The surface covered by this binder was a greasy ridge of loop residues, flanked by acidic patches on one side and a mixed, largely basic strand region on the other, with polar loops at the edge. It belonged to an F5/8 type C domain-containing protein known from a marine sediment metagenome, and the binder was a 92-residue minibinder. Nothing here was measured: the structures, contacts and outcomes were all computed, and each change in binding reflects how a structure prediction model scored that mutant's interface.

Target sequence: MRDITIVEGKNELNVQLVPIALVGWVLPTGHIDPSGRWYNPEDAYDGNINTDANPSSSYYNQPLELTLDSPIYCNKVKICADSYDREHFDYCAANVKVEVYYDGAYHTIHSGLLGPDYDGYPARKLWVELLIPAGTKLVSKARIRWNILYLGIYFWEFNFWSEG
Starting binder sequence: MTPQERRQARTAAEFAEALKKVFLGSIQNAQANEDKVDSAGDEPSPEVKRLEREIEEIRRRKREAVARGDLTERQYRRALRKGLREATEEAQ

In silico complex, binder last:
């Protein structure tokens, strides 16, 4: 991740702080849980891979939106999530839908398994990068949901890649 | 391979197919309802209730098969992964 120095500029006697866009992985700054079904939604973006957001088990397919305070130029995201089989206390690859908001609408960038098959303990916590197929876009938020009723889901973390 | 191992393999294949069907139904229902946001206090839809009943029947059959020695827990987990992968591929 490359650090960017904020450049102060002003006319002759004033200093004006001018933000410089950062390049690198950035965390969401907030969330929207429209159905109210998500437990601990902040844990999906708190920078701690040992905490998770998870939905109420009875209401699969309900979205969690992850938001940015200001739009960024973004060409990819990364996500860390696992599915969980409560009956066997065991993890497997998550089957999720990921959408990214640009050009006035959500666009699906992934629907299916996150990474190769897996079953076991402890949770694998595999980071998966997902490209925006249309290339770099001005992105303000993303939306996640899971596709499989039988299995639970743990969302550990989510990041946007900022192009600067 | 013992007669028990042969029965277990057949039973595992049957579970993989049943799981595939339920997983495909789950994915298709999610696709059909991707813009729907439930309100607090809403009951599951009829489609979700049907899927839940199918899931419970699969779990009951699994417990019985394991108790009879016709299936191991590990074989069931492999069947689950196979069913999930195949349902995901079919839904594309």
């Amino acid at each position: 991740m490359r650090d960017i120095t904020i450049v102060e500029g002003k006319n002759e006697l004033n200093v004006q702080l001018v933000p410089i866009a950062l390049v690198g992985w950035v965390l969401p700054t907030g969330h929207i849980d429209p159905s109210g079904r998500w437990y601990n939604p902040e844990d999906a973006y708190d920078g701690n891979i040992n905490t998770d957001a998870n939905p109420s088990s009875s209401y699969y397919n309900q979205p969690l939106e992850l938001t940015l305070d200001s739009p960024i130029y973004c060409n990819k995201v990364k996500i860390c999530a696992d599915s969980y089989d409560r009956e066997h206390f065991d993890y497997c690859a998550a089957n999720v839908k990921v959408e990214v908001y640009y050009d006035g609408a959500y666009h699906t960038i992934h629907s299916g398994l996150l990474g190769p098959d897996y079953d076991g303990y402890p949770a694998r916590k595999l980071w998966v990068e997902l490209l925006i197929p249309a290339g770099t876009k001005l992105v303000s938020k993303a939306r996640i949901r899971w596709n499989i009723l039988y299995l639970g889901i743990y969302f550990w973390e989510f990041n946007f890649w900022s192009e600067g | 391979m013992t007669p028990q191992e042969r029965r277990q393999a057949r039973t595992a294949a049957e579970f993989a197919e049943a799981l595939k069907k339920v997983f495909l139904g789950s994915i298709q229902n999610a696709q059909a309802n991707e813009d729907k946001v439930d309100s607090a206090g809403d009951e599951p839809s009829p489609e979700v209730k049907r899927l839940e009943r199918e899931i419970e029947e699969i779990r009951r059959r699994k417990r019985e098969a394991v108790a009879r020695g016709d299936l191991t827990e590990r074989q069931y987990r492999r069947a689950l992964r196979k069913g999930l992968r195949e349902a995901t591929e079919e839904a594309q």

On the target, I148, L149, Y150 and L151 formed the ridge. D85, E87, D90, D117 and D119 supplied negative charge, K97, R143 and R145 positive charge, and P34 to R37 and S58 to Q62 the edge loops. The binder laid three helices and a long loop across them. Each mutant was compared with the template, the best design so far, and replaced it only if predicted to be better; otherwise its mutations were dropped.

The first mutant combined F23K and K62Q. On helix 1, binder F23 packed against target I148 and Y150; on helix 2, K62 paired with E87 and hydrogen-bonded to H88. The double mutant was predicted to diminish binding. K23 kept only I148, and Q62 held no steady contact. The likely reason is lost charge pairing at 62 and a charged side chain on a greasy surface at 23, though the two effects cannot be separated.

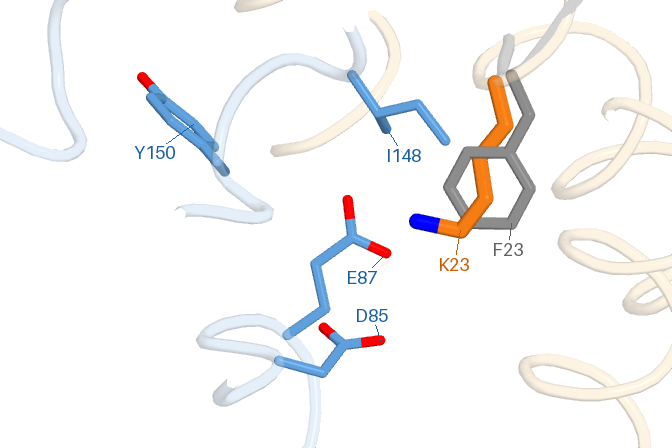
F23K on the binder, with target residues D85, E87, I148 and Y150; the old side chain is gray, the new one orange and the target blue. Each close-up shows one of several predicted models, with close polar atoms joined by dashes; the discussion ignores those that don't recur across predictions.

Next came G41V, L51F and K62M. G41 lay in the loop near target R37, L51 sat on helix 2 at the margin of Y60 and L149, and K62 made the contacts just described. This mutant, too, was inferior by the score. V41 and F51 gained little, while M62 lost its contacts with E87 and H88, presumably because methionine carries no charge. Binder S26 and N29 also lost hydrogen bonds, so the blame cannot be assigned to one mutation.

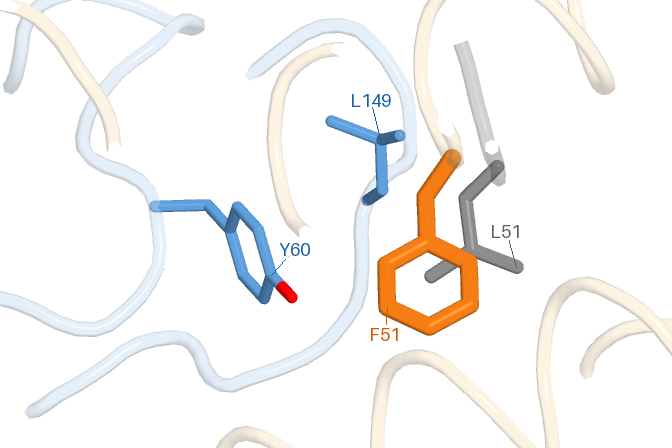
L51F on the binder, with target residues Y60 and L149.

A40N was tested alone. A40 was a loop residue that only grazed target R37. The mutation was predicted to leave binding about the same, and the template stood. N40 merely brushed S35 and R37, which suggests that a small polar side chain was tolerated at this edge without adding much.

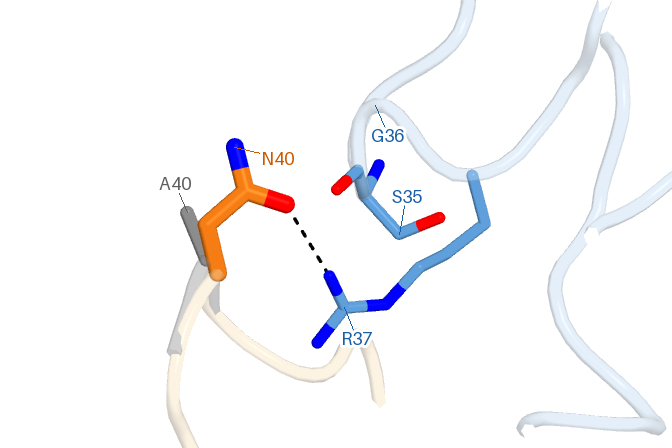
A40N on the binder, with target residues S35, G36 and R37.

The following mutant paired F23K with E73Q. F23 again covered I148 and Y150, while E73, on helix 3, hydrogen-bonded to H88. Together they were predicted to destabilize the complex strongly. K23 again lost Y150, and Q73 only skimmed H88; contacts from K62, Y76 and R77 were lost as well. Lysine is a poor substitute for an aromatic ring on a greasy ridge, but the share owed to E73Q is unknown.

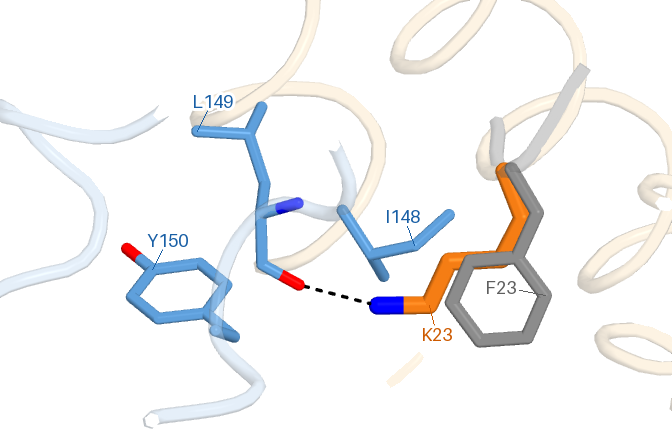
F23K on the binder, with target residues I148, L149 and Y150.

V37I and D38P altered neighboring loop positions. V37 packed on target P34, S35 and P63; D38 packed on Q62 and hydrogen-bonded to it through both backbone and side chain. Little change was predicted. I37 kept the prolines, and P38 kept its packing but lost the hydrogen bonds, probably because proline's backbone is less able to form them. Why this cost so little is not clear from the contacts.

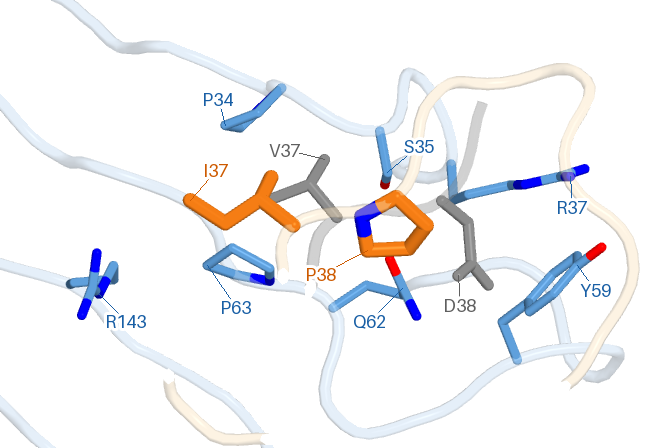
V37I and D38P on the binder, with target residues P34, S35, R37, Y59, Q62, P63 and R143.

T88D changed a single residue near the end of helix 3, where T88 hydrogen-bonded to target N95. The mutation was predicted to boost binding, and D88 entered the template. It kept N95, packed on G112 and L113, and hydrogen-bonded to the backbone of L113. The added polar reach of the acidic side chain probably helped, and since nothing else was altered, the gain belongs to this mutation.

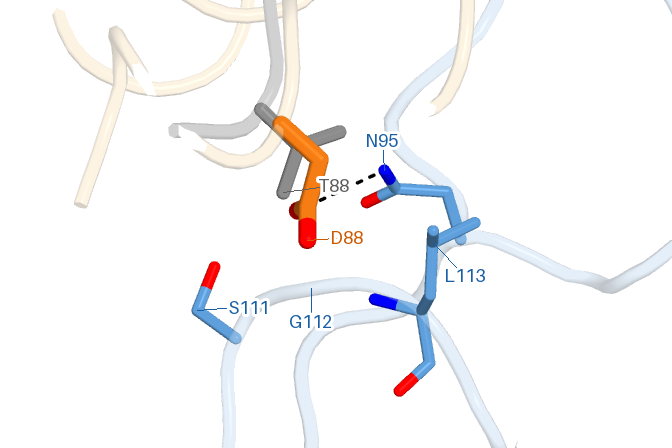
T88D on the binder, with target residues N95, S111, G112 and L113.

R59T was another single mutation. On helix 2, R59 packed on target E87 and Y150 and formed a salt bridge with E87. By the score, the mutant was neither clearly superior nor inferior. T59 still touched E87 but had no charge to pair with it, so this salt bridge appears dispensable in the model.

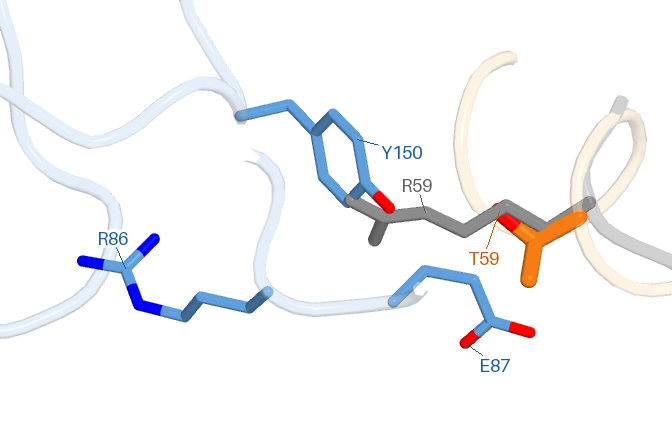
R59T on the binder, with target residues R86, E87 and Y150.

I27K and E34W were then introduced together. I27, on helix 1, packed on I148; E34, in the loop, formed a salt bridge with K97 and a backbone hydrogen bond to R145. The mutant was far inferior by the score. K27 still touched I148, and W34 packed broadly on K97, E99 and R145, yet the salt bridge was gone. Losing a negative charge beside basic residues plausibly hurt, as did placing lysine against isoleucine.

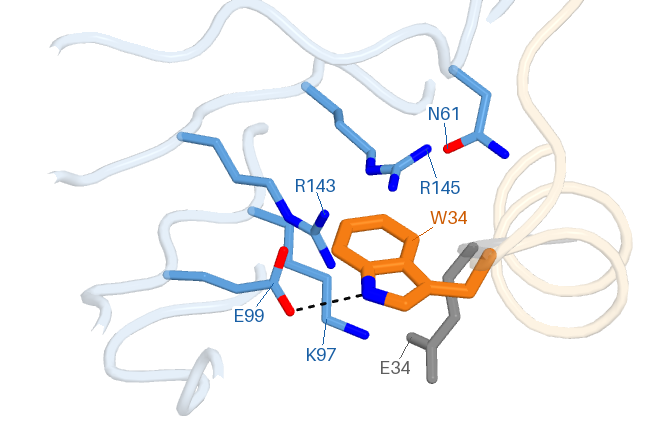
E34W on the binder, with target residues N61, K97, E99, R143 and R145.

A30D and L51M followed. A30, on helix 1, packed on target N61 and hydrogen-bonded to it through its backbone; L51 packed on L149. The pair was predicted to diminish binding, even though D30 formed salt bridges with K97 and R145 and M51 added Y60. Binder D88 lost its packing on G112 and L113, but the contacts do not otherwise explain the result.

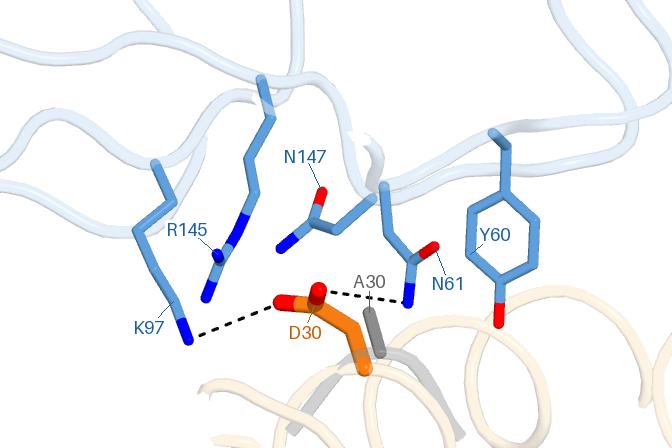
A30D on the binder, with target residues Y60, N61, K97, R145 and N147.

N33L and E52M traded polar residues for greasy ones. N33, at the end of helix 1, made a backbone hydrogen bond to target N61, and E52, on helix 2, packed on L149. The predicted effect was negligible. L33 lost its hydrogen bond, while M52 retained L149, a contact that suits a nonpolar side chain. Elsewhere, R81 exchanged D119 for D90, which may have balanced the account.

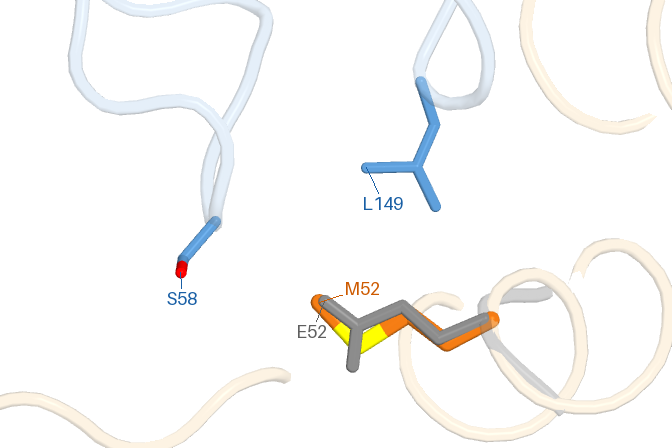
E52M on the binder, with target residues S58 and L149.

D38V and I55T came next. D38 held Q62 through packing and hydrogen bonds, and I55, on helix 2, packed on L149 and Y150. Together they were predicted to stabilize the complex, and both joined the template. V38 packed on Y59 and Q62 and kept a backbone hydrogen bond to Q62; T55 kept only Y150. Valine's nonpolar surface may suit Y59, but neither mutation was isolated.

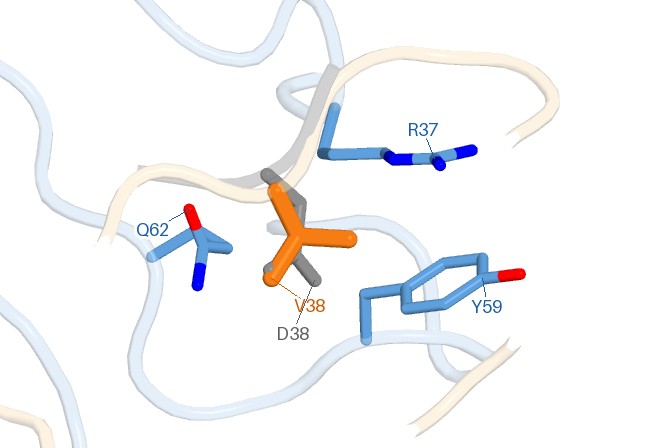
D38V on the binder, with target residues R37, Y59 and Q62.

A30Y and K36G put a large residue on helix 1 and removed a side chain from the loop. A30 packed on N61, and K36 barely reached Q62. The mutant was predicted to weaken binding severely. Y30 touched N61, K97 and R145, with hydrogen bonds to the latter two, and G36 gained a backbone hydrogen bond to Q62. More contacts did not mean a better score; tyrosine's bulk may have been hard to fit where alanine had been.

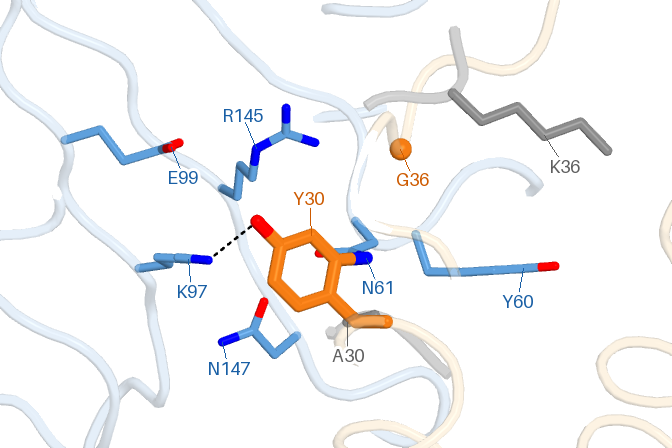
A30Y and K36G on the binder, with target residues Y60, N61, K97, E99, R145 and N147.

S26T and R77Y were tried together. On helix 1, S26 bonded with Y60 and with the backbones of N147 and L149; on helix 3, R77 packed on D90 and formed a salt bridge with D119. This combination was predicted to destabilize the complex by a large margin. T26 lost the bond to L149, and Y77 turned to H88 and Y121. Tyrosine's lack of positive charge beside an acidic patch is a likely contributor.

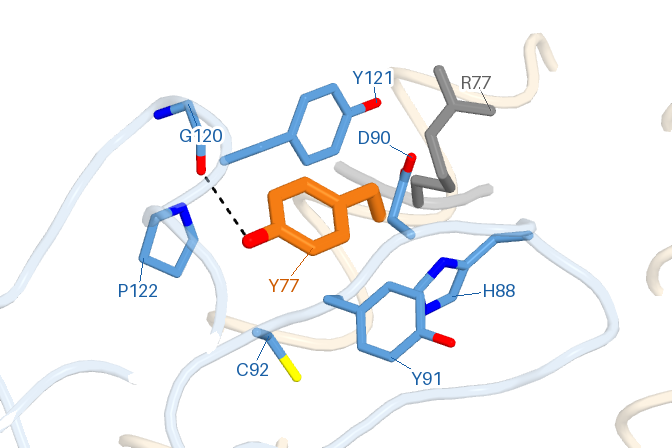
R77Y on the binder, with target residues H88, D90, Y91, C92, G120, Y121 and P122.

A triple mutant carried A40E, R59I and Y76L. A40 grazed S35 and R37; R59 formed a salt bridge with D85 and packed on E87 and Y150; Y76, on helix 3, hydrogen-bonded to D85 and Y150. Binding was predicted to diminish. E40 added little, I59 kept only Y150, and L76 barely met H88. Two nonpolar replacements probably could not satisfy these polar partners, though no single mutation can be blamed.

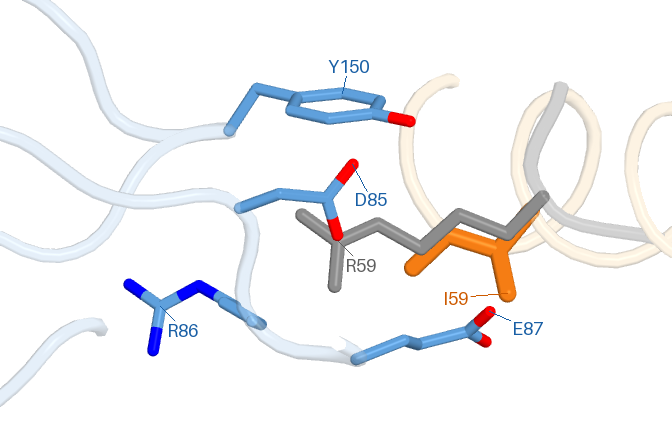
R59I on the binder, with target residues D85, R86, E87 and Y150.

K36Y, D42E and E73M spanned the loop and helix 3. K36 barely reached Q62, D42 made a backbone hydrogen bond to Y59, and E73 only skimmed H88. The triple mutant was superior by the score, and all three mutations were carried forward. Y36 gained a backbone hydrogen bond to Q62, E42 added one to R37, and M73 packed on H88. Methionine's larger nonpolar surface may favor that packing, but the gain belongs to the group.

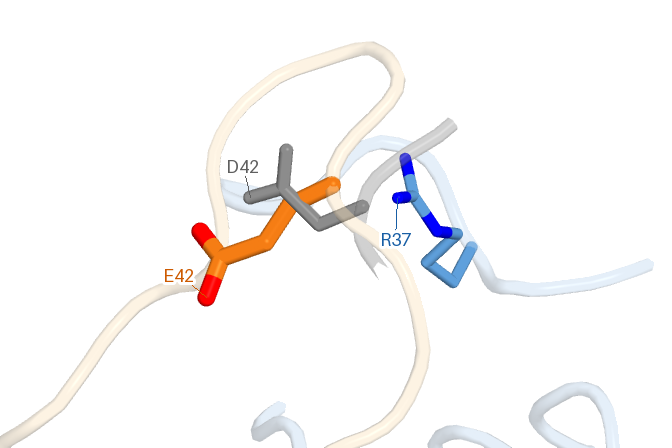
D42E on the binder, with target residue R37.

V38H and E43H placed two histidines in the loop. V38 packed on R37, Y59 and Q62, and E43 lay close to Y59. The mutant was predicted to diminish binding, so the template kept V38 and E43. H38 lost R37, H43 had no steady contact, and backbone hydrogen bonds from Y36, S39 and E42 vanished. A more polar side chain at 38 may have suited this edge less well.

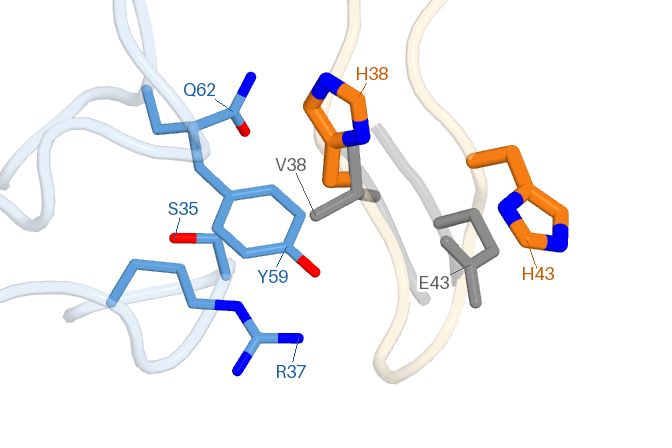
V38H and E43H on the binder, with target residues S35, R37, Y59 and Q62.

The overall best was therefore the template carrying K36Y, D38V, D42E, I55T, E73M and T88D, predicted to bind far better than the starting design.

Final binder sequence: MTPQERRQARTAAEFAEALKKVFLGSIQNAQANEDYVVSAGEEPSPEVKRLERETEEIRRRKREAVARGDLTMRQYRRALRKGLREADEEAQ

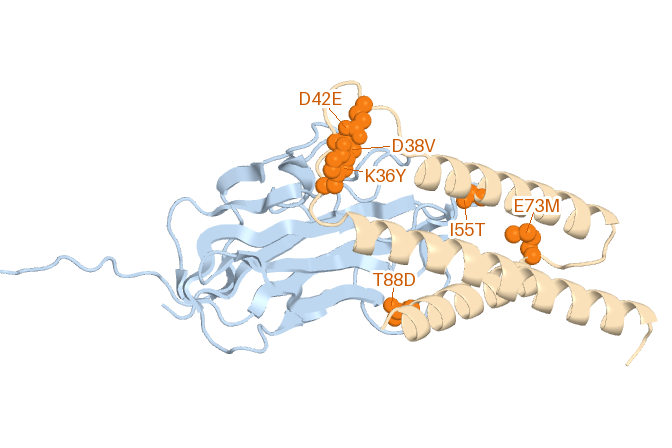
The whole final complex, with the target pale blue, the binder pale orange and the side chains that differ from the start shown as orange spheres.

For this target, the predictions favor a nonpolar face over the ridge of I148 to L151. F23, I27, L80 and L84 supplied it, and both mutants with F23K scored worse, though each carried a second mutation. Around that face, charge should be complementary: R77, R81 and R85 toward D90, D117 and D119, K62 toward E87, and an acid at 34 toward K97. Replacements at 34, 62 and 77 appeared only in losing combinations, so their individual costs remain uncertain. R59 was more forgiving, since threonine alone changed little.

The clearest single lesson is an acid at 88, facing N95 and L113. At the loop edge, valine at 38 and tyrosine at 36 appeared in improved mutants, as did methionine at 73 against H88, but always in company. Position 30 is best kept small, since both larger replacements came in losing mutants despite their added contacts. The predictions advise against lysine on the ridge, against losing charge beside the acidic patches, and against judging a mutation by its number of contacts alone.